Client: The target is a DUF2188 domain-containing protein from Flavobacteriaceae: MSTDRRKILSARFRTAGASGRKLHVMSRKGHWVVFREGSEKIISEFDTKRNAILNGKKILSAEQANVLVVHKTDGTVEKLQTAE

The starting minibinder is: DDALLDEIERTLVKITIAGNAEDTKKYTKAVRRMEKLAIKVLKLYKKKIKNAKSKKERAEYADDFNFLYDQLTGFFKAIGNFKNVKILKKLQLN

Predicted starting complex, target first:
């Protein structure tokens, strides 16, 4: 694979992984966590999906994050939500 | 060979556009496509390593595999898709 090909792919991966200013709600070992896309640090943790979503929406309103990514229990994306 | 890498690049562009547009349907579809492509490309490069005709060619394909592995796992971690990180880890070179 050429150096130019790697450079293009690396830029495409970086851009796609940072598309939008997103927060995530995800299931983790019986809990629901909120974290910023691209970060490994958990912002908050909740017993219910509903409470994690509510917290995520509050953070969107208070910070310049645009979108909340809500995951299914299996880790795949269920939906994207705005602060509204 | 390059067709798969081209498809990966096009799919990354679709993910970028859909994410910025907040389009759930297109974003989810493109991420699911990327999941399938990730497995295909890592398996393809494992075959290239196995079938390499020289030590130099084998080392070049192994370096390509590791580059793609790092990019793909980094991407899935960034978007919170840890299920696919676990799946791809099973394909890692020994």
């Amino acid at each position: 694979m050429s150096t130019d090909r790697r450079k293009i792919l690396s830029a495409r991966f970086r851009t796609a992984g940072a598309s939008g200013r997103k927060l995530h709600v995800m299931s983790r070992k019986g809990h629901w966590v909120v974290f910023r896309e691209g970060s490994e640090k958990i912002i908050s943790e909740f017993d219910t999906k509903r409470n994690a979503i509510l917290n995520g929406k509050k953070i969107l309103s208070a910070e310049q994050a645009n979108v909340l990514v809500v995951h299914k229990t299996d880790g795949t994306v269920e939906k994207l939500q705005t602060a509204e | 060979d390059d067709a798969l890498l081209d498809e990966i690049e096009r799919t990354l562009v679709k993910i970028t556009i859909a994410g910025n547009a907040e389009d759930t349907k297109k974003y989810t579809k493109a991420v699911r496509r990327m999941e399938k492509l990730a497995i295909k490309v890592l398996k393809l490069y494992k075959k290239k390593i196995k079938n390499a005709k020289s030590k130099k060619e084998r080392a070049e394909y192994a370096d390509d595999f590791n580059f793609l592995y790092d990019q793909l796992t980094g991407f899935f971690k960034a978007i919170g898709n840890f299920k696919n990180v676990k799946i791809l880890k099973k394909l890692q070179l020994n």

Consultant: Every structure and binding effect here is computed rather than measured.

Client: What is the verdict on I8L with D64S: tighter, looser or the same?

Consultant: About the same, by prediction, so the parent sequence stays. Leucine at 8, in the binder's first helix, packs on target F13 as isoleucine does. Serine at 64, in the third helix, trades a salt bridge with target R6 for a hydrogen bond, and the pose shifts.

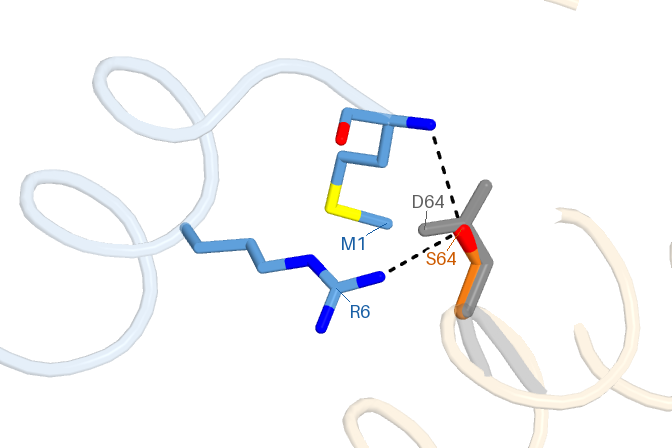
D64S near target M1 and R6, with the old binder laid onto the new pose, the old side chain gray, the new orange and target residues blue. Dashes in these pictures mark polar contacts in a single prediction; a bond that most other predictions lack is treated as absent in the text.

Client: Does G80A reduce the binder's hold?

Consultant: No, the predicted hold is much the same, and the change is dropped. Glycine in this loop only grazes target M26, F35 and H71, and alanine likewise just brushes target H24 and H71.

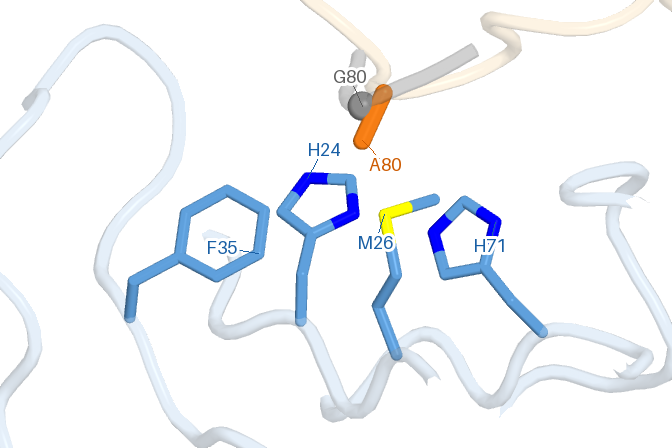
G80A with target H24, M26, F35 and H71.

Client: Would a mutant with L12Q and G80A lose grip?

Consultant: No, its predicted grip tightens, and it becomes the parent sequence. Glutamine at 12, in the first helix, keeps leucine's contact with target F13 but loses R12 and A16. Binder A80 now packs on target H24 and F35. Since G80A alone is neutral, the gain seems to need L12Q, alone or in combination.

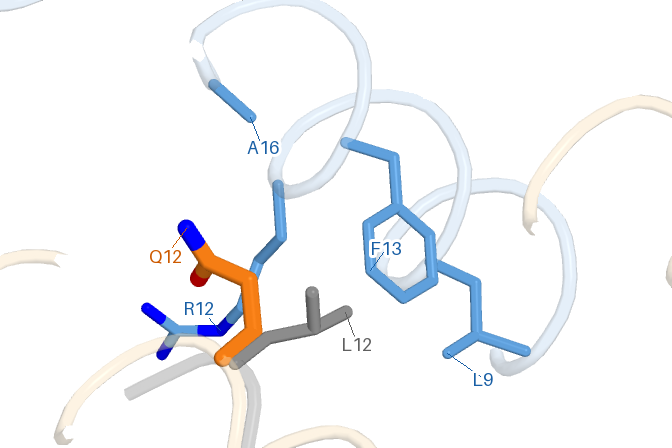
L12Q with target L9, R12, F13 and A16.

Client: Should F82K be avoided?

Consultant: Not necessarily; it is predicted to be neutral, and is not kept. The fourth helix loses its packing on target M26, and lysine sits near the similarly charged target R28. Binder A80 picks up M26, perhaps compensating.

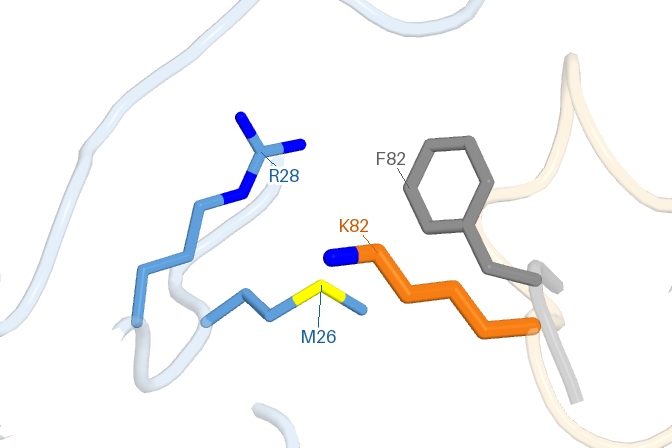
F82K with target M26 and R28.

Client: Your verdict on D63E with I79R?

Consultant: Far looser, as modelled. In the third helix, glutamate at 63 replaces a backbone hydrogen bond to target R6 with a salt bridge, while arginine at 79, like isoleucine, makes only glancing contacts. The pose shifts, and binder A80 leaves target H24. Either change could be responsible.

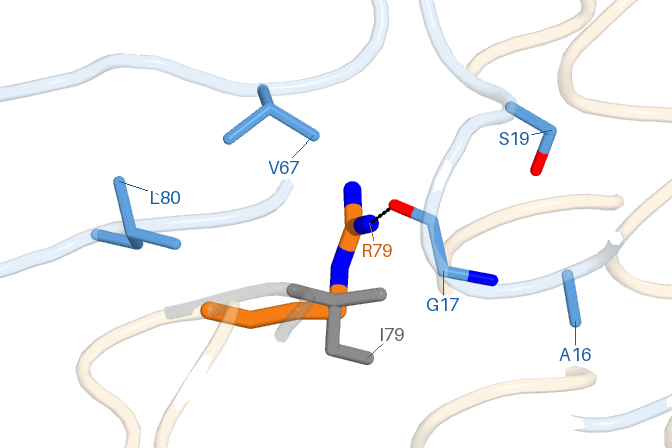
I79R near target A16, G17, S19, V67 and L80, with the old binder laid onto the new pose.

Client: Do M34Y and L72S weaken the hold?

Consultant: Yes, the predicted hold falls sharply, with no reliable placement of the binder. In the parent sequence, M34 in the second helix packs on target F13, and L72 in the third skims it. A bulkier ring and a small polar group may disrupt that hydrophobic seat.

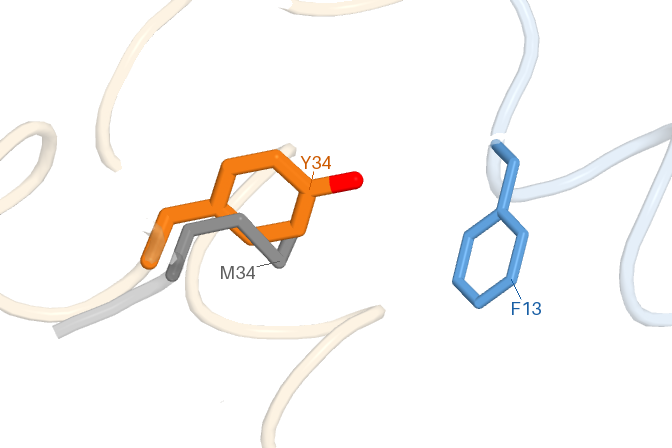
M34Y with target F13.

Client: Would D6E with D64E loosen the grip?

Consultant: No, the computed grip is about the same, and neither is kept. Position 6 in the first helix loses its salt bridge to target R5, while position 64 switches its own from target R6 to R5. The longer acids seem just to redistribute charge pairs.

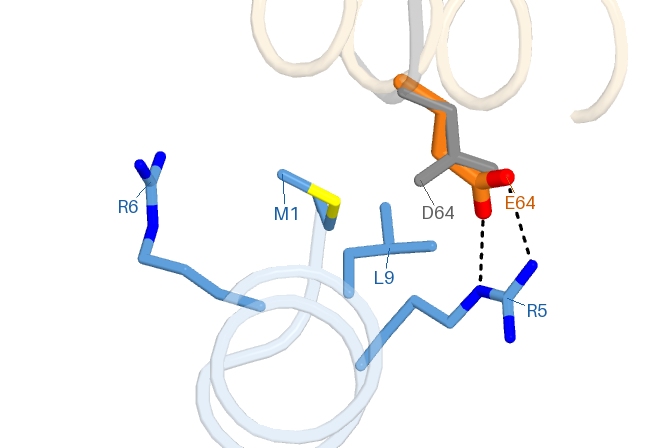
D64E with target M1, R5, R6 and L9.

Client: Should I avoid I8V with F67V?

Consultant: Yes, predicted binding drops. Valine at 8 keeps target F13 and adds L9. But binder F67, in the third helix, spans target M1, R6, L9 and S10, whereas valine reaches only target I8. Losing that broad ring may matter, though two salt bridges to target R5 also go.

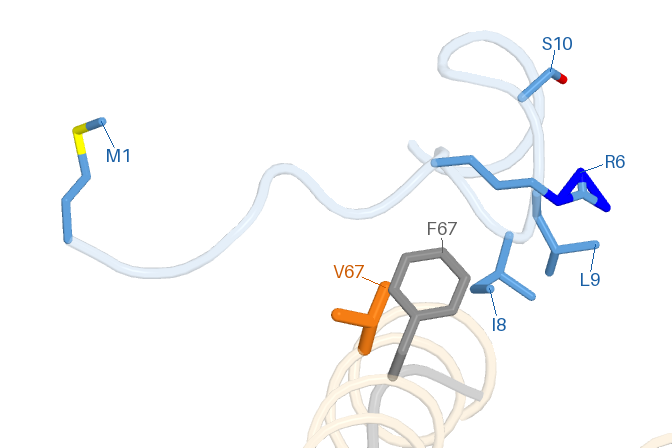
F67V with target M1, R6, I8, L9 and S10.

Client: Tighter, looser or the same for G19R with F82W?

Consultant: Far looser, by prediction, and no dependable pose emerges. Binder G19, in the first helix, lies close to target K22, V67 and L80, while binder F82 rests on target M26. Either larger replacement might crowd the interface.

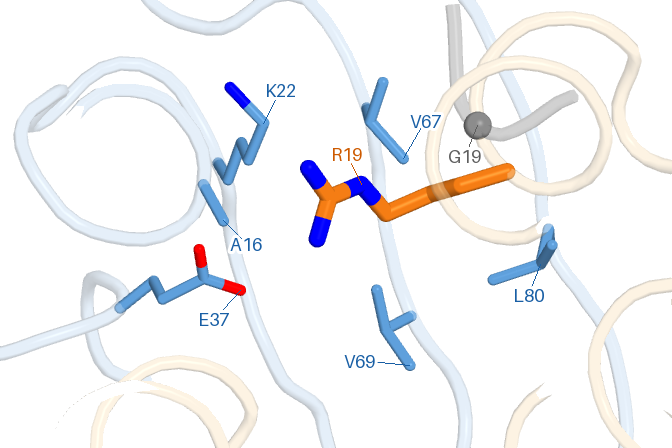
G19R with target A16, K22, E37, V67, V69 and L80.

Client: Does E22G reduce the hold?

Consultant: No, the predicted hold becomes firmer, making this the parent sequence. The loop glutamate packs on target V67 and T82, which glycine hardly reaches. Contacts don't explain the gain; removing a charge beside hydrophobic V67, or freeing the backbone, might.

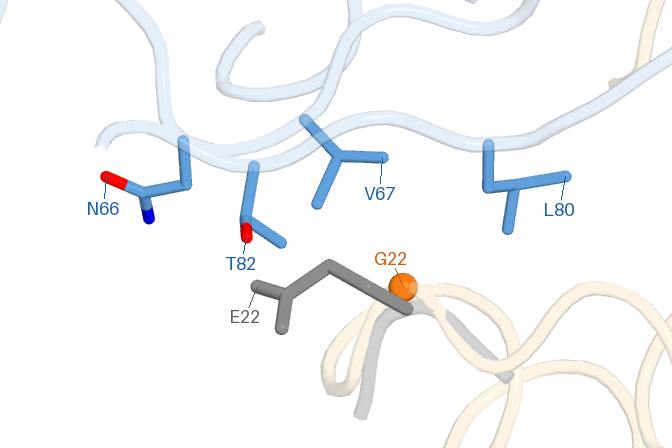
E22G with target N66, V67, L80 and T82.

Client: Would Q12L with A21K lose grip?

Consultant: No, the modelled grip tightens, and both are carried forward. Leucine at 12 adds target A16 to glutamine's contacts with R12 and F13, and binder V13 and T16 regain their packing. Lysine at 21, also in the first helix, only brushes target T82, like alanine. Each direction of the swap at 12 appears in an improved mutant, so neither residue is clearly superior.

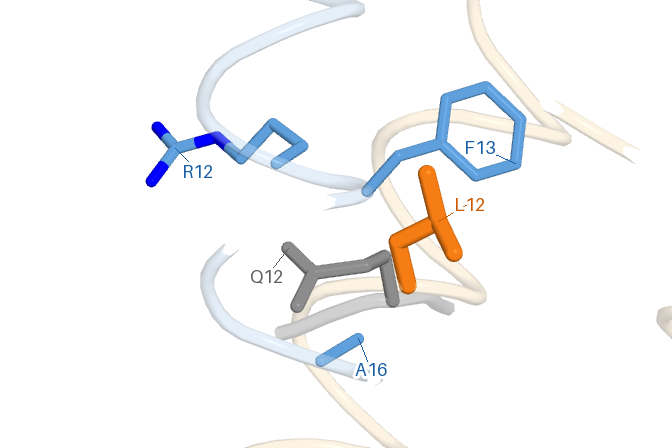
Q12L with target R12, F13 and A16.

Client: Is T28Y with Q71N one to avoid?

Consultant: Yes, predicted binding drops steeply. In the second helix, threonine at 28 grazes target V77, whereas tyrosine packs on target L80. The pose shifts, and binder T24 and Y27 lose their contacts with L80. In the third helix, the shorter asparagine at 71 keeps target F13 but loses S10.

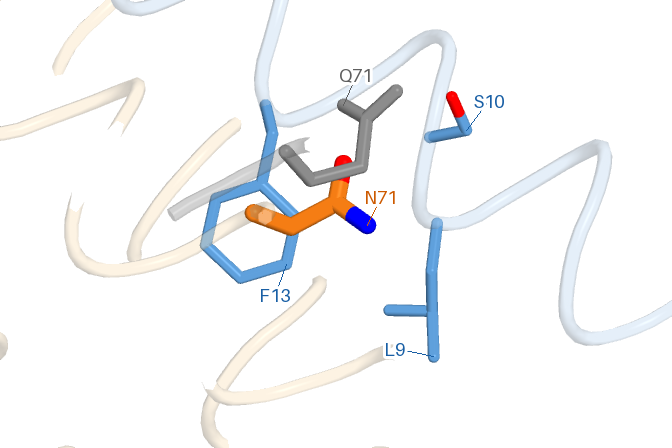
Q71N with target L9, S10 and F13.

Client: And the verdict on Q71N with A78Y?

Consultant: The same, as computed, so the parent sequence stands. Asparagine again loses target S10. Tyrosine at 78, in the third helix, keeps alanine's contacts and adds packing on target E37 and G38, plus a hydrogen bond to G17's backbone. This points to T28Y in the previous loss, unless A78Y masks a cost here.

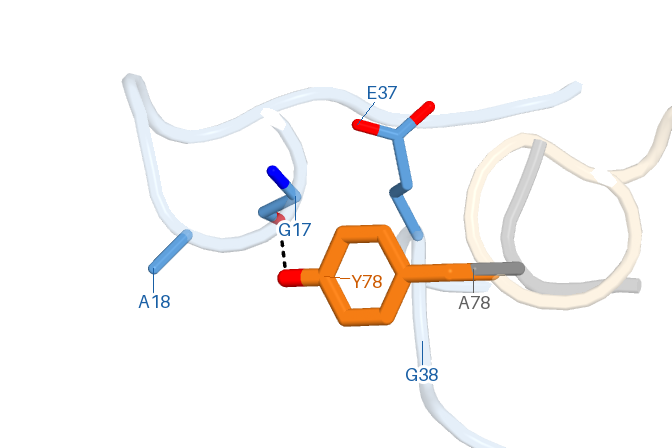
A78Y with target G17, A18, E37 and G38.

Client: Do Q71H and A80T reduce the hold?

Consultant: Yes, greatly, in the prediction. Histidine at 71 keeps glutamine's packing and adds a hydrogen bond to target S10. Threonine at 80 packs on target M26 and F35, as alanine does. Binder I8 leaves target F13, but the contacts hardly account for such a fall.

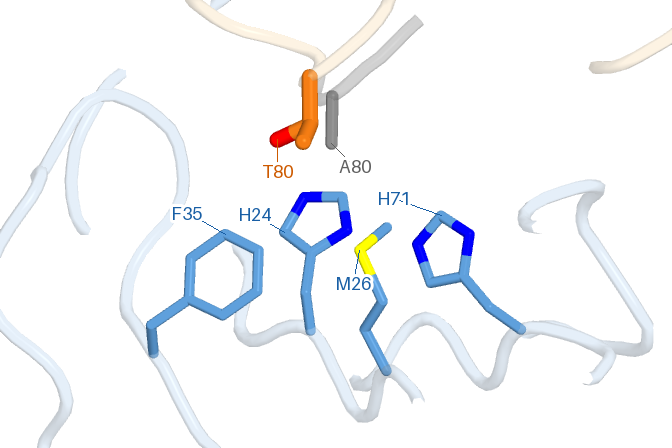
A80T with target H24, M26, F35 and H71.

Client: Would D2E with L12M loosen the grip?

Consultant: No, the predicted grip stays about the same, and neither is adopted. In the first helix, glutamate at 2 turns a glancing contact with target R5 into a salt bridge. Methionine at 12 keeps target R12 and F13 but loses A16.

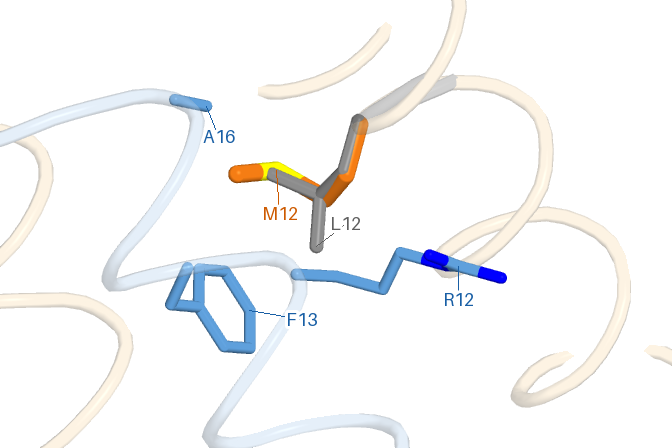
L12M with target R12, F13 and A16.

Client: Should T28K with Q71H be avoided?

Consultant: No, it boosts predicted binding and becomes the parent sequence. Lysine at 28 packs on target V77 and hydrogen-bonds to its backbone, despite the positive target K72 nearby. Histidine again bonds to target S10. Credit can't be divided, but A80T now looks the likelier cause of the earlier fall, perhaps because a branched, polar side chain fits poorly there.

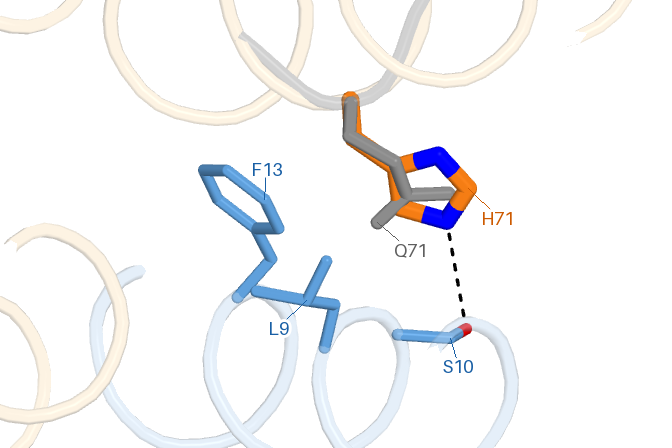
Q71H with target L9, S10 and F13.

Client: Your verdict on F67Q with I79A?

Consultant: Looser, as modelled. Glutamine at 67 keeps target R6 but loses the hydrophobic M1 and L9, and alanine at 79 gives up packing on target E37. Binder H71 also loses its hydrogen bond. Both changes remove nonpolar surface, a plausible cause.

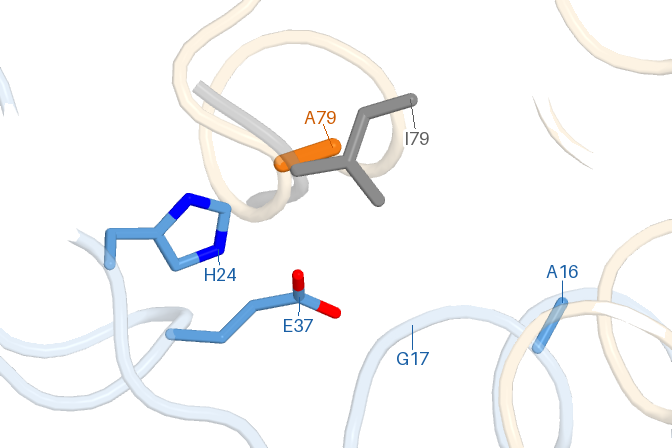
I79A with target A16, G17, H24 and E37.

Client: Do I15L and F75K weaken the hold?

Consultant: Yes, the predicted hold is reduced. Position 15, in the first helix, skims target A16 either way. Binder F75, in the third, covers target F13, A16 and G17, whereas lysine finds no stable contact. A charge probably suits that nonpolar patch poorly, though the change isn't tested alone.

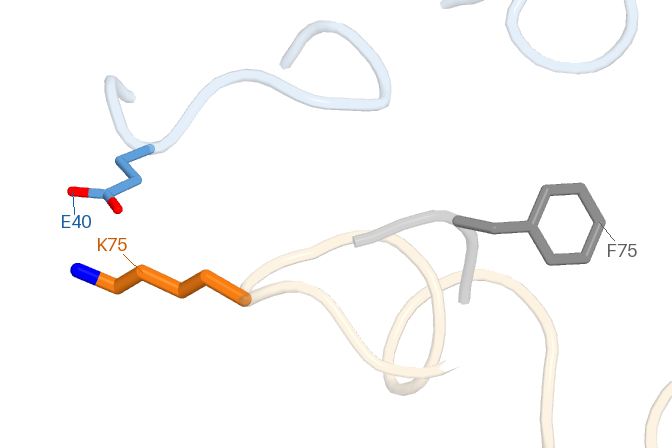
F75K near target E40, with the old binder laid onto the new pose.

Client: Which design is best overall?

Consultant: The one carrying A21K, E22G, T28K, Q71H and G80A, with leucine restored at 12. It is predicted to bind far better than the start, with a confidently modelled interface: DDALLDEIERTLVKITIAGNKGDTKKYKKAVRRMEKLAIKVLKLYKKKIKNAKSKKERAEYADDFNFLYDHLTGFFKAIANFKNVKILKKLQLN

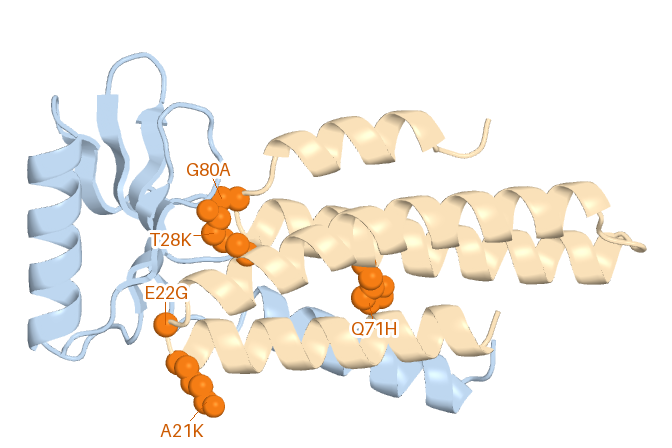
The final complex, target pale blue and binder pale orange, with side chains that differ from the start as orange spheres.

Client: What does this target want from a binder?

Consultant: The predictions favor hydrophobic cover for its helical stretch: binder F67 on target M1 and L9, and binder L12, L72 and F75 around target F13, though position 12 also accepts glutamine or methionine. Binder acids at 2, 6, 9 and 64 pair with target R5 and R6, and tolerate some reshuffling. Histidine at 71 supplies a hydrogen bond to target S10.

Toward the target's strands, they favor glycine at binder 22, lysine at 28 and alanine at 80, with binder T24 and Y27 against target L80, and binder I79 on target E37.

They disfavor mutants that replace the rings at 67 or 75, swap isoleucine 79, put threonine at 80, or add bulk through G19R, T28Y or M34Y. Each of those warnings comes from paired changes, so individual blame remains an inference.